The bacterial ribosomal protein bL17 offers a binder a mixed surface. Greasy patches around its Leu24, Ala27 and Ile34 lie close to acidic residues (Glu26, Asp31, Asp72, Glu74), to basic ones (Lys40, Arg103) and to the broad aromatic face of Trp30. A binder must therefore bury hydrophobic side chains while placing charges and polar groups opposite suitable partners.

The binder was a nanobody, which reached this site mainly through two loops, CDR2 and CDR3. Residues are numbered sequentially along each chain shown, not by an antibody scheme. The poses were modelled, and whether each change helped or hurt binding was a computer's prediction that no experiment has checked.

Target, bL17: MPRPRKGKRLGGSASHQKAILSNLTEALIWDEQITTTLTKAKVLRPYAEKIITKARRGDLHSRRLVLRHLSDLEVITKLFDEIAPRYKERPGGYTRIVKLGPRRGDNAEMAMIELV

Starting nanobody, the first parent sequence: DVQLVESGGGLVQPGGSLRLSCAASGRDFSDDAMGWFRQAPGKEREFVVAIKDDVITKDAVSLEGRFTISRDNAKNTVYLQINSLRPEDTAVYYCASSLRRGFAKLNRENAYDYWGQGTLVTVSS

This is the structural model for those sequences.
Amino acid sequence: MPRPRKGKRLGGSASHQKAILSNLTEALIWDEQITTTLTKAKVLRPYAEKIITKARRGDLHSRRLVLRHLSDLEVITKLFDEIAPRYKERPGGYTRIVKLGPRRGDNAEMAMIELV
Amino acid sequence: DVQLVESGGGLVQPGGSLRLSCAASGRDFSDDAMGWFRQAPGKEREFVVAIKDDVITKDAVSLEGRFTISRDNAKNTVYLQINSLRPEDTAVYYCASSLRRGFAKLNRENAYDYWGQGTLVTVSS
């Protein structure tokens, strides 16, 4: 039985939360800018930045570590060949969140998250 | 009998605004990714914006935030609000839907399973 995590959850089981974060990370790497709820952006930021930090090493071991989180090979290739090299001299802070205010309808707080 | 029907196109002045609609029918589209593409005369069709659940992806650099997607699942309808219209926005605008489960690569035409017929937007010069 998995122990509950402290902190923000996106819903459902731990494997469902990981699937959502995995999918969001792939979208962020591919599009370099996405808009979603502020809650999702805040949970996504540390998850995605940890993956980018792993990718900065660029070796086979780091690819194996990233494959535990991401499955789209084109996205992983972009991460290692294009995205991570940008941050070679930057030990963190690869993303920026901009609050966009509530959307119409349900007034959910929206945010843009982007690679810097 | 899945069908997507765009409407709301027309002739507008530069600096104006339009709201395009995409009415979906044949089943519930709430779980689909929905995207807007456009094709200017003599050019390849290009991605504008997509939404799946509460995640939006767009071509932010070339469109400068002038395009806003929204959806109303109760009406099975997706909207594209276009502000600050420019002559280069003149194009046929297409709605498309995707059965994909993830959020990545929705900027690719081959991500989409169903397409509407398009609605023409003309921005006068």

## Mutant 1: Thr57Ile and Ala111Ser

Thr57, in the binder's CDR2, packed against the target's Asp31 and Ile34. Ala111, in CDR3, had no steady target contact. Per the model, binding after Thr57Ile and Ala111Ser moved upward relative to the parent sequence, so both substitutions were carried forward. Ile57 kept only the Asp31 contact, Ser111 still touched nothing steadily, and the binder's Arg100 gained a salt bridge with target Asp72. That new charge pairing may have helped, but the two substitutions' effects could not be separated.

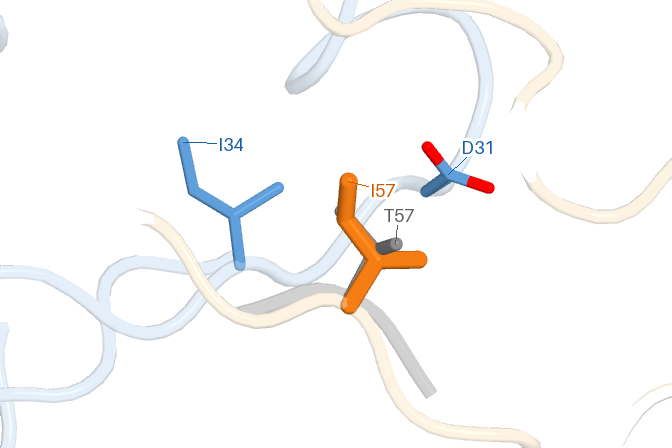
Thr57Ile beside target residues Asp31 and Ile34, with the old side chain in gray, the new one in orange and the target's residues in blue. In every panel, a dashed line is a polar contact in that particular model; the text goes by what most predictions agree on, which may be fewer bonds.

## Mutant 2: Ile56Gln and Phe103Gly

In CDR2, Ile56 packed on target Thr35 and paired with it backbone to backbone through a hydrogen bond. In CDR3, Phe103 packed on target Asn23 and Leu24. Affinity of the binder for the target following Ile56Gln and Phe103Gly was predicted to decrease sharply, and the parent sequence stayed in place. Neither new residue was placed with confidence. Glycine has no side chain to replace the phenyl ring, so lost hydrophobic packing is a likely contributor.

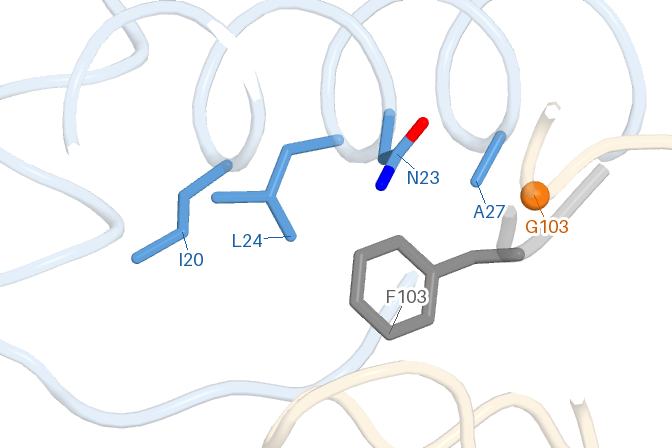
Phe103Gly near target residues Asn23, Leu24 and Ala27.

## Mutant 3: Arg100Leu and Gly102Trp

Both positions lie in CDR3. Arg100 formed the salt bridge with target Asp72, while Gly102 only grazed target Asn23. The predicted effect on affinity of Arg100Leu with Gly102Trp was detrimental, and the parent sequence was kept. Trp102 now packed on Asn23, but Leu100 had no steady partner. Uncharged leucine cannot pair with an aspartate, which may account for part of the loss.

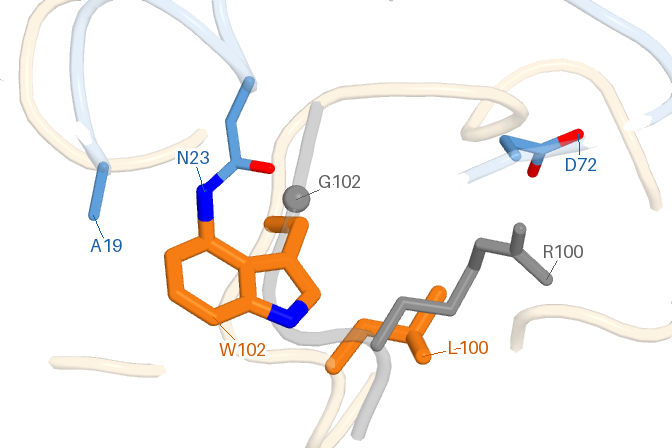
Arg100Leu and Gly102Trp, with target residues Asn23 and Asp72.

## Mutant 4: Asp54Phe and Ile56Trp

Asp54, in CDR2, hydrogen-bonded to target Thr36 through both backbone and side chain, packed on Thr37 and Lys40, and formed a salt bridge with Lys40. Ile56 held its place against Thr35. The Asp54Phe and Ile56Trp variant's affinity for the target was estimated to be far lower than that of the parent sequence, which remained unchanged. The model could not settle either new side chain. Phenylalanine carries no charge to offer Lys40, a plausible part of the problem.

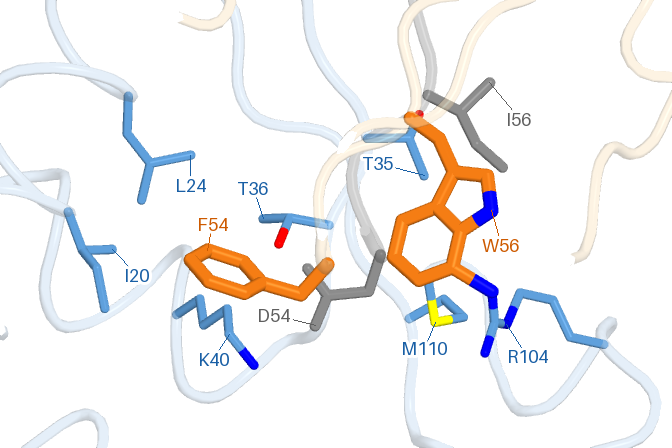
Asp54Phe and Ile56Trp near target residues Thr35, Thr36 and Lys40.

## Mutant 5: Phe103Ile and Ala104Pro

Phe103 packed on target Asn23 and Leu24, and its CDR3 neighbor Ala104 packed on target Glu26. When Phe103Ile and Ala104Pro were introduced into the parent sequence, predicted binding was greatly weakened, and neither was retained. Ile103 packed on Asn23 and Ala27, with a backbone hydrogen bond to Asn23, but no longer on Leu24. Pro104 still met Glu26, and the Arg100 salt bridge disappeared. Isoleucine lacks an aromatic ring, which may matter here, though proline's rigidity could equally be to blame.

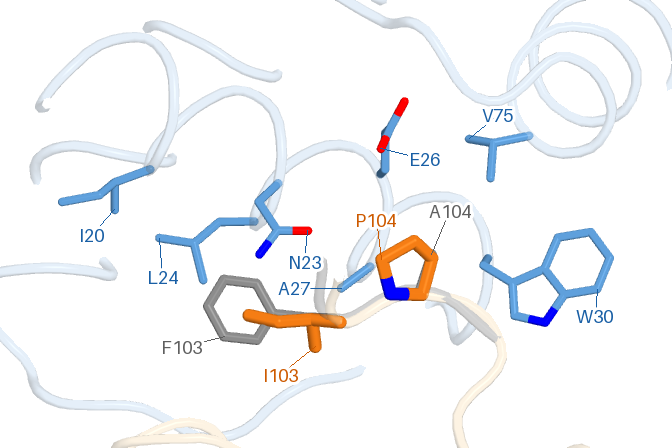
Phe103Ile and Ala104Pro, with target residues Asn23, Leu24, Glu26 and Ala27.

## Mutant 6: Lys105Leu and Arg108Asn

These CDR3 residues faced the acidic side of the site. Lys105 packed on target Trp30 and Glu74 and formed salt bridges with Asp72 and Glu74. Arg108 packed on Trp30 and also paired with Glu74. Per the model, binding after Lys105Leu and Arg108Asn moved far downward relative to the parent sequence, which was kept. No trustworthy placement emerged for either residue. Two positive charges facing acids had been removed, which probably contributed.

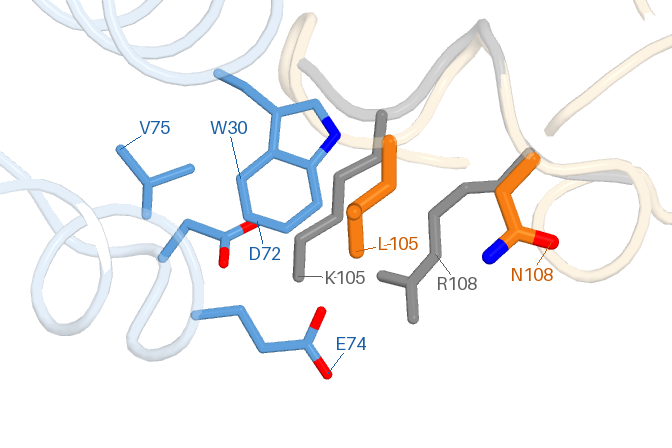
Lys105Leu and Arg108Asn beside target residues Trp30, Asp72 and Glu74.

## Mutant 7: Ile57Leu and Ala104Asp

Ile57 packed on target Asp31, and Ala104 on target Glu26. Affinity of the binder for the target following Ile57Leu and Ala104Asp was predicted to decrease sharply, leaving the parent sequence as it was. The modelled positions of both residues were uncertain. Aspartate would put a negative charge near Glu26, and like charges repel, so that substitution is a reasonable suspect, although Ile57Leu was not tested separately.

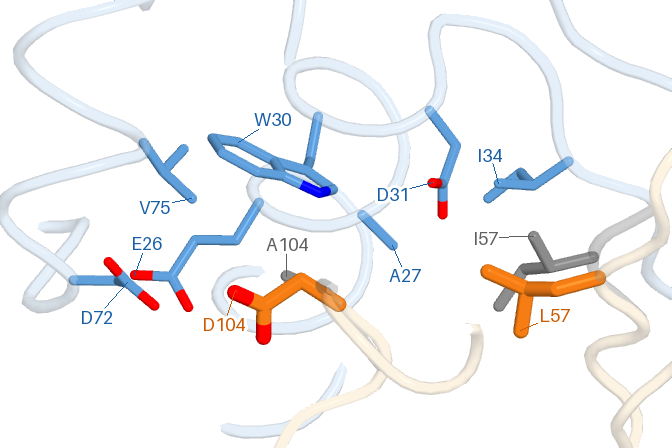
Ile57Leu and Ala104Asp, with target residues Glu26 and Asp31.

## Mutant 8: Asp54Lys and Asn107Phe

Asp54 made its hydrogen bonds to target Thr36 and its salt bridge with Lys40. Asn107, in CDR3, hydrogen-bonded to target Trp30. The predicted effect on affinity of Asp54Lys with Asn107Phe was strongly detrimental, and neither substitution was adopted. The model lost its confident view of both residues. Lysine facing Lys40 would replace attraction with repulsion, a likely cost, while phenylalanine lacks a polar side chain to replace asparagine's.

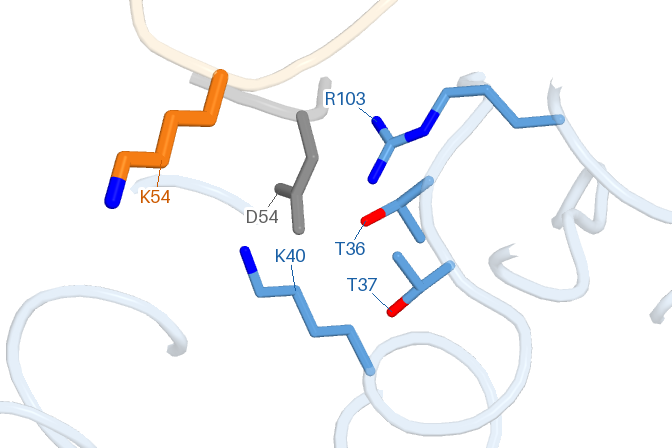
Asp54Lys near target residues Thr36, Thr37 and Lys40.

## Mutant 9: Ile57Arg and Phe103Leu

Ile57 touched target Asp31, and Phe103 packed on target Asn23 and Leu24. The Ile57Arg and Phe103Leu variant's affinity for the target was estimated to be far lower than that of the parent sequence, which stayed in use. Yet Arg57 still packed on Asp31 and added a salt bridge with it, while Leu103 kept both old contacts and gained Ala27. The contacts do not explain this result; an extra modelled contact is no guarantee of stronger predicted binding.

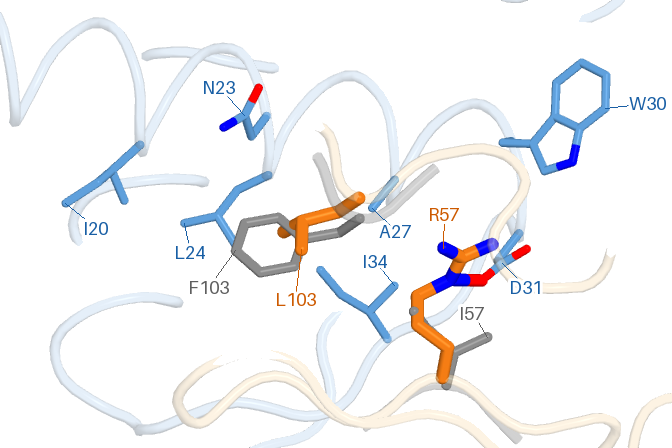
Ile57Arg and Phe103Leu, with target residues Asn23, Leu24, Ala27 and Asp31.

## Mutant 10: Ala104Val and Lys105His

Ala104 packed on target Glu26. Lys105 packed on Trp30 and Glu74, with salt bridges to Asp72 and Glu74. When Ala104Val and Lys105His were introduced into the parent sequence, predicted binding was improved, and both became part of the new parent sequence. Val104 reached Trp30 as well as Glu26. His105 packed on Trp30, Asp72 and Glu74 and hydrogen-bonded to Trp30 and Asp72, though the Arg100 salt bridge was lost. Histidine is both aromatic and polar, which may suit a tryptophan set among acids.

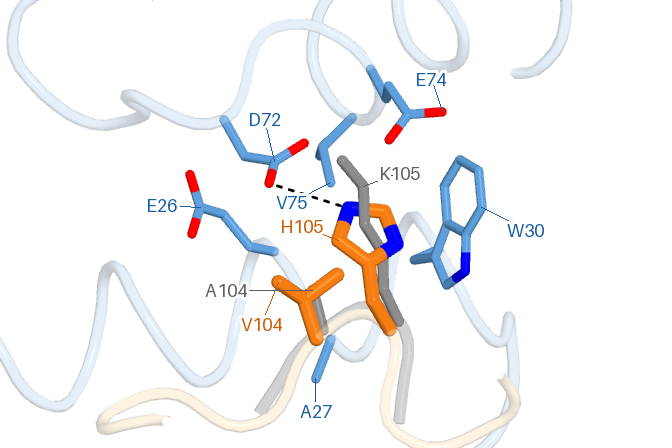
Ala104Val and Lys105His beside target residues Glu26, Trp30, Asp72 and Glu74.

## Mutant 11: Phe103Arg and Val104Ser

Phe103 packed on target Asn23 and Leu24, and Val104 on target Glu26 and Trp30. Per the model, binding after Phe103Arg and Val104Ser moved far downward relative to the parent sequence, which was left alone. Neither replacement had a reliable modelled position. A charged arginine is a poor substitute for phenylalanine beside Leu24, which may explain some of the drop.

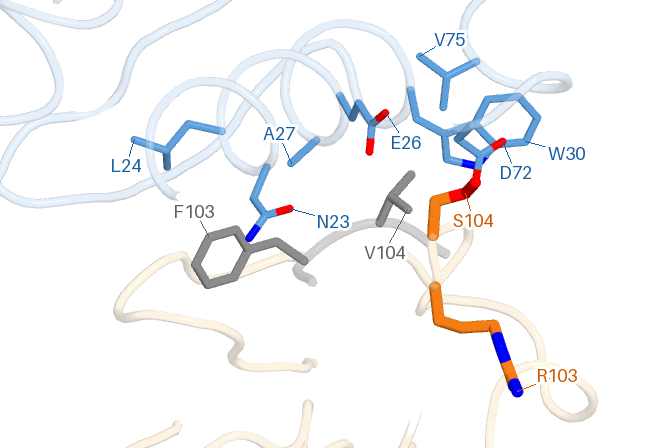
Phe103Arg and Val104Ser near target residues Asn23, Leu24, Glu26 and Trp30.

## Mutant 12: Val55Asn and His105Trp

Val55, in CDR2, made only slight contact with target Leu24, Thr35 and Thr36. His105 packed on Trp30, Asp72 and Glu74 and hydrogen-bonded to the first two. Affinity of the binder for the target following Val55Asn and His105Trp was predicted to decrease sharply, so the parent sequence stood. The pose became unreliable at both positions. Tryptophan is much bulkier than histidine and may have fitted poorly, but Val55Asn could share the blame.

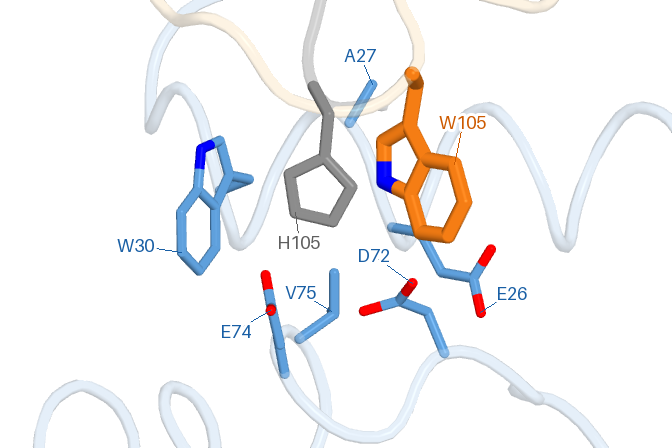
His105Trp beside target residues Trp30, Asp72 and Glu74.

## Mutant 13: Ile56Phe and His105Trp

Ile56 packed on and paired with target Thr35, and His105 held its contacts with Trp30, Asp72 and Glu74. The predicted effect on affinity of Ile56Phe with His105Trp was strongly detrimental, and the parent sequence was retained. Phe56 kept the Thr35 contacts and added Met110; Trp105 kept all but its hydrogen bond to Trp30. Elsewhere, however, the binder lost Asp54's side-chain hydrogen bond to Thr36, Ile57's packing on Asp31 and Arg108's salt bridge with Glu74. The added bulk may have shifted neighboring contacts.

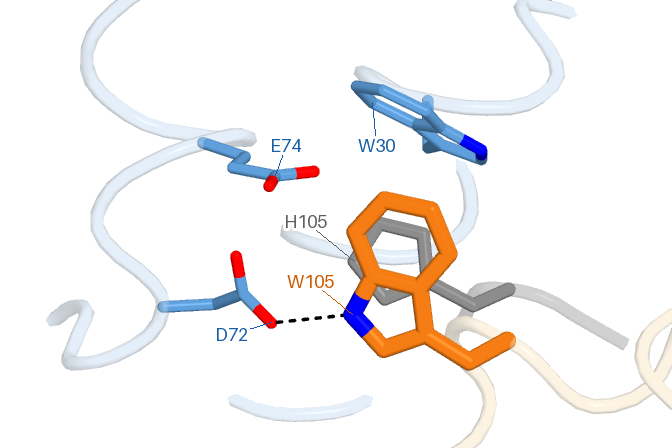
His105Trp with target residues Trp30, Asp72 and Glu74, in the presence of Ile56Phe.

## Mutant 14: Val55Gly and Ile57Lys

Val55 brushed target Leu24, Thr35 and Thr36, while Ile57 packed on target Asp31. The Val55Gly and Ile57Lys variant's affinity for the target was estimated to be far lower than that of the parent sequence, which was kept. Neither residue could be placed dependably. Lysine's charge should in principle suit Asp31, so charge alone does not explain the result; glycine's added flexibility is one possible cause.

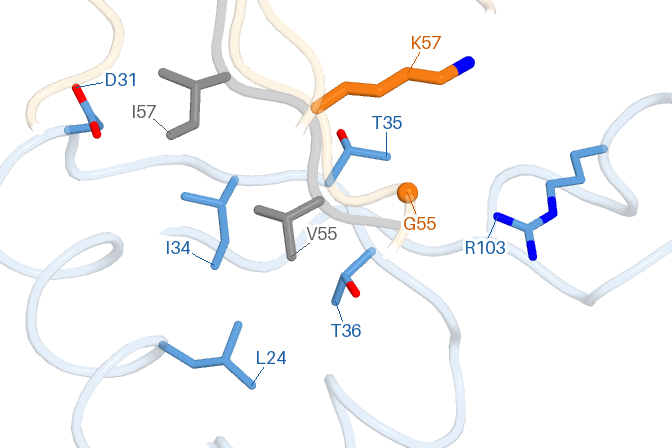
Val55Gly and Ile57Lys laid onto the earlier design's pose, near target residues Leu24, Asp31, Thr35 and Thr36.

## Mutant 15: Phe103Tyr and Arg108His

Phe103 packed on target Asn23 and Leu24, and Arg108 formed a salt bridge with target Glu74. When Phe103Tyr and Arg108His were introduced into the parent sequence, predicted binding was weakened, and neither was carried forward. Tyr103 kept both contacts. His108 packed on Trp30 but lost the salt bridge, even as Val104 gained Val75 and His105 a hydrogen bond to Glu74. Losing the arginine's firm positive charge is the likelier reason.

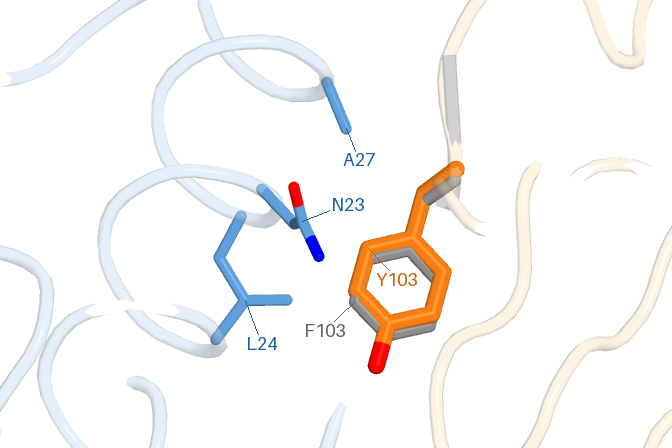
Phe103Tyr beside target residues Asn23 and Leu24.

## Mutant 16: Gly102Gln and Val104Ala

Gly102 grazed target Asn23, and Val104 packed on target Glu26 and Trp30. Per the model, binding after Gly102Gln and Val104Ala moved upward relative to the parent sequence, and both substitutions were carried forward. Gln102 still only skimmed Asn23, and Ala104 kept Glu26 but gave up Trp30. Meanwhile the backbones of Arg101 and Phe103 each gained a hydrogen bond to Asn23. Those bonds may explain the gain, though not which substitution brought them.

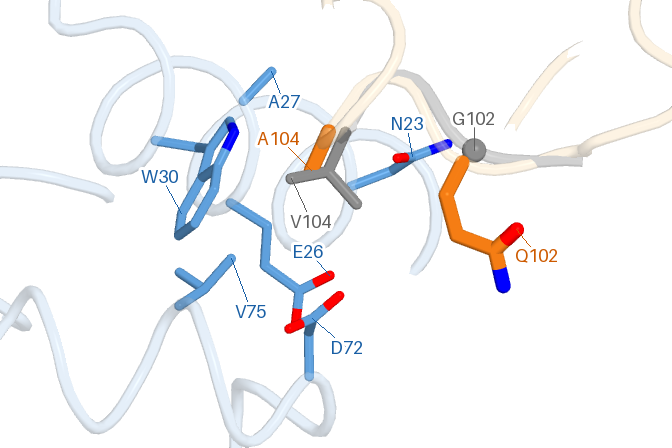
Gly102Gln and Val104Ala, with target residues Asn23, Glu26 and Trp30.

## Mutant 17: Asp54Glu and Ile56Val

Asp54 made backbone and side-chain hydrogen bonds to target Thr36 and a salt bridge with Lys40; Ile56 packed on and paired with Thr35. Affinity of the binder for the target following Asp54Glu and Ile56Val was predicted to decrease, and the parent sequence was not changed. Val56 kept its contacts, and Glu54 kept Thr37 and Lys40 but lost both hydrogen bonds to Thr36. Glutamate's longer side chain may fit less well here, despite carrying the same charge.

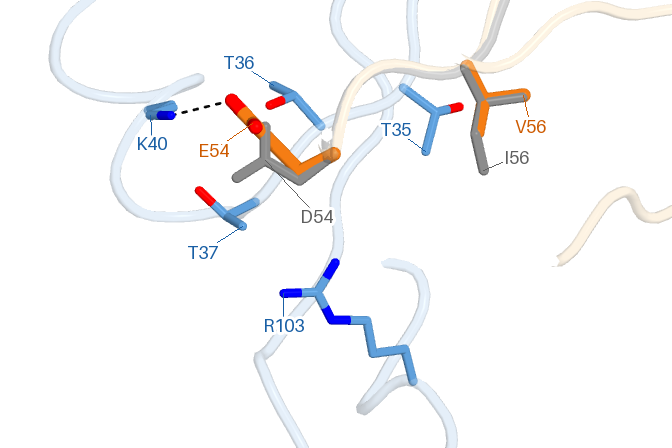
Asp54Glu and Ile56Val near target residues Thr35, Thr36, Thr37 and Lys40.

## The final design

The strongest predicted binder was mutant 16, estimated to bind far better than the starting nanobody. It differed from the start by Thr57Ile, Gly102Gln, Lys105His and Ala111Ser; position 104 had returned to alanine.

Final nanobody: DVQLVESGGGLVQPGGSLRLSCAASGRDFSDDAMGWFRQAPGKEREFVVAIKDDVIIKDAVSLEGRFTISRDNAKNTVYLQINSLRPEDTAVYYCASSLRRQFAHLNRENSYDYWGQGTLVTVSS

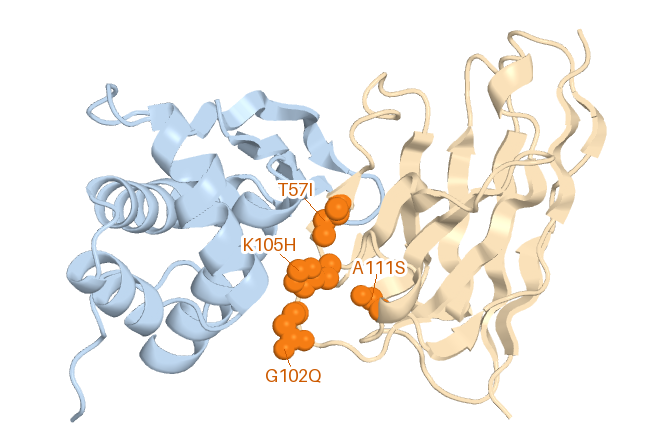
The whole final complex, with bL17 in pale blue, the nanobody in pale orange and the side chains that differ from the start as orange spheres.

## What this target wants from a binder

The predictions favor a CDR2 that keeps aspartate at 54, where it meets target Thr36 and Lys40; phenylalanine, lysine and even glutamate accompanied losses. They also favor isoleucine at 56, against Thr35, and at 57, near Asp31. Leucine, arginine and lysine at 57 all appeared in much weaker predicted binders, always with a partner substitution.

In CDR3, they favor phenylalanine at 103, against Asn23 and Leu24: glycine, isoleucine, leucine, arginine and tyrosine all came with losses. Near Trp30, Asp72 and Glu74, they favor histidine at 105 and a positively charged arginine at 108. Alanine served well at 104, where proline, aspartate and serine featured in losing pairs.

The predictions advise against swapping charge for grease opposite Lys40 or the acids, and against tryptophan at 105. Because every mutant carried two substitutions, these remain patterns rather than proofs for single residues.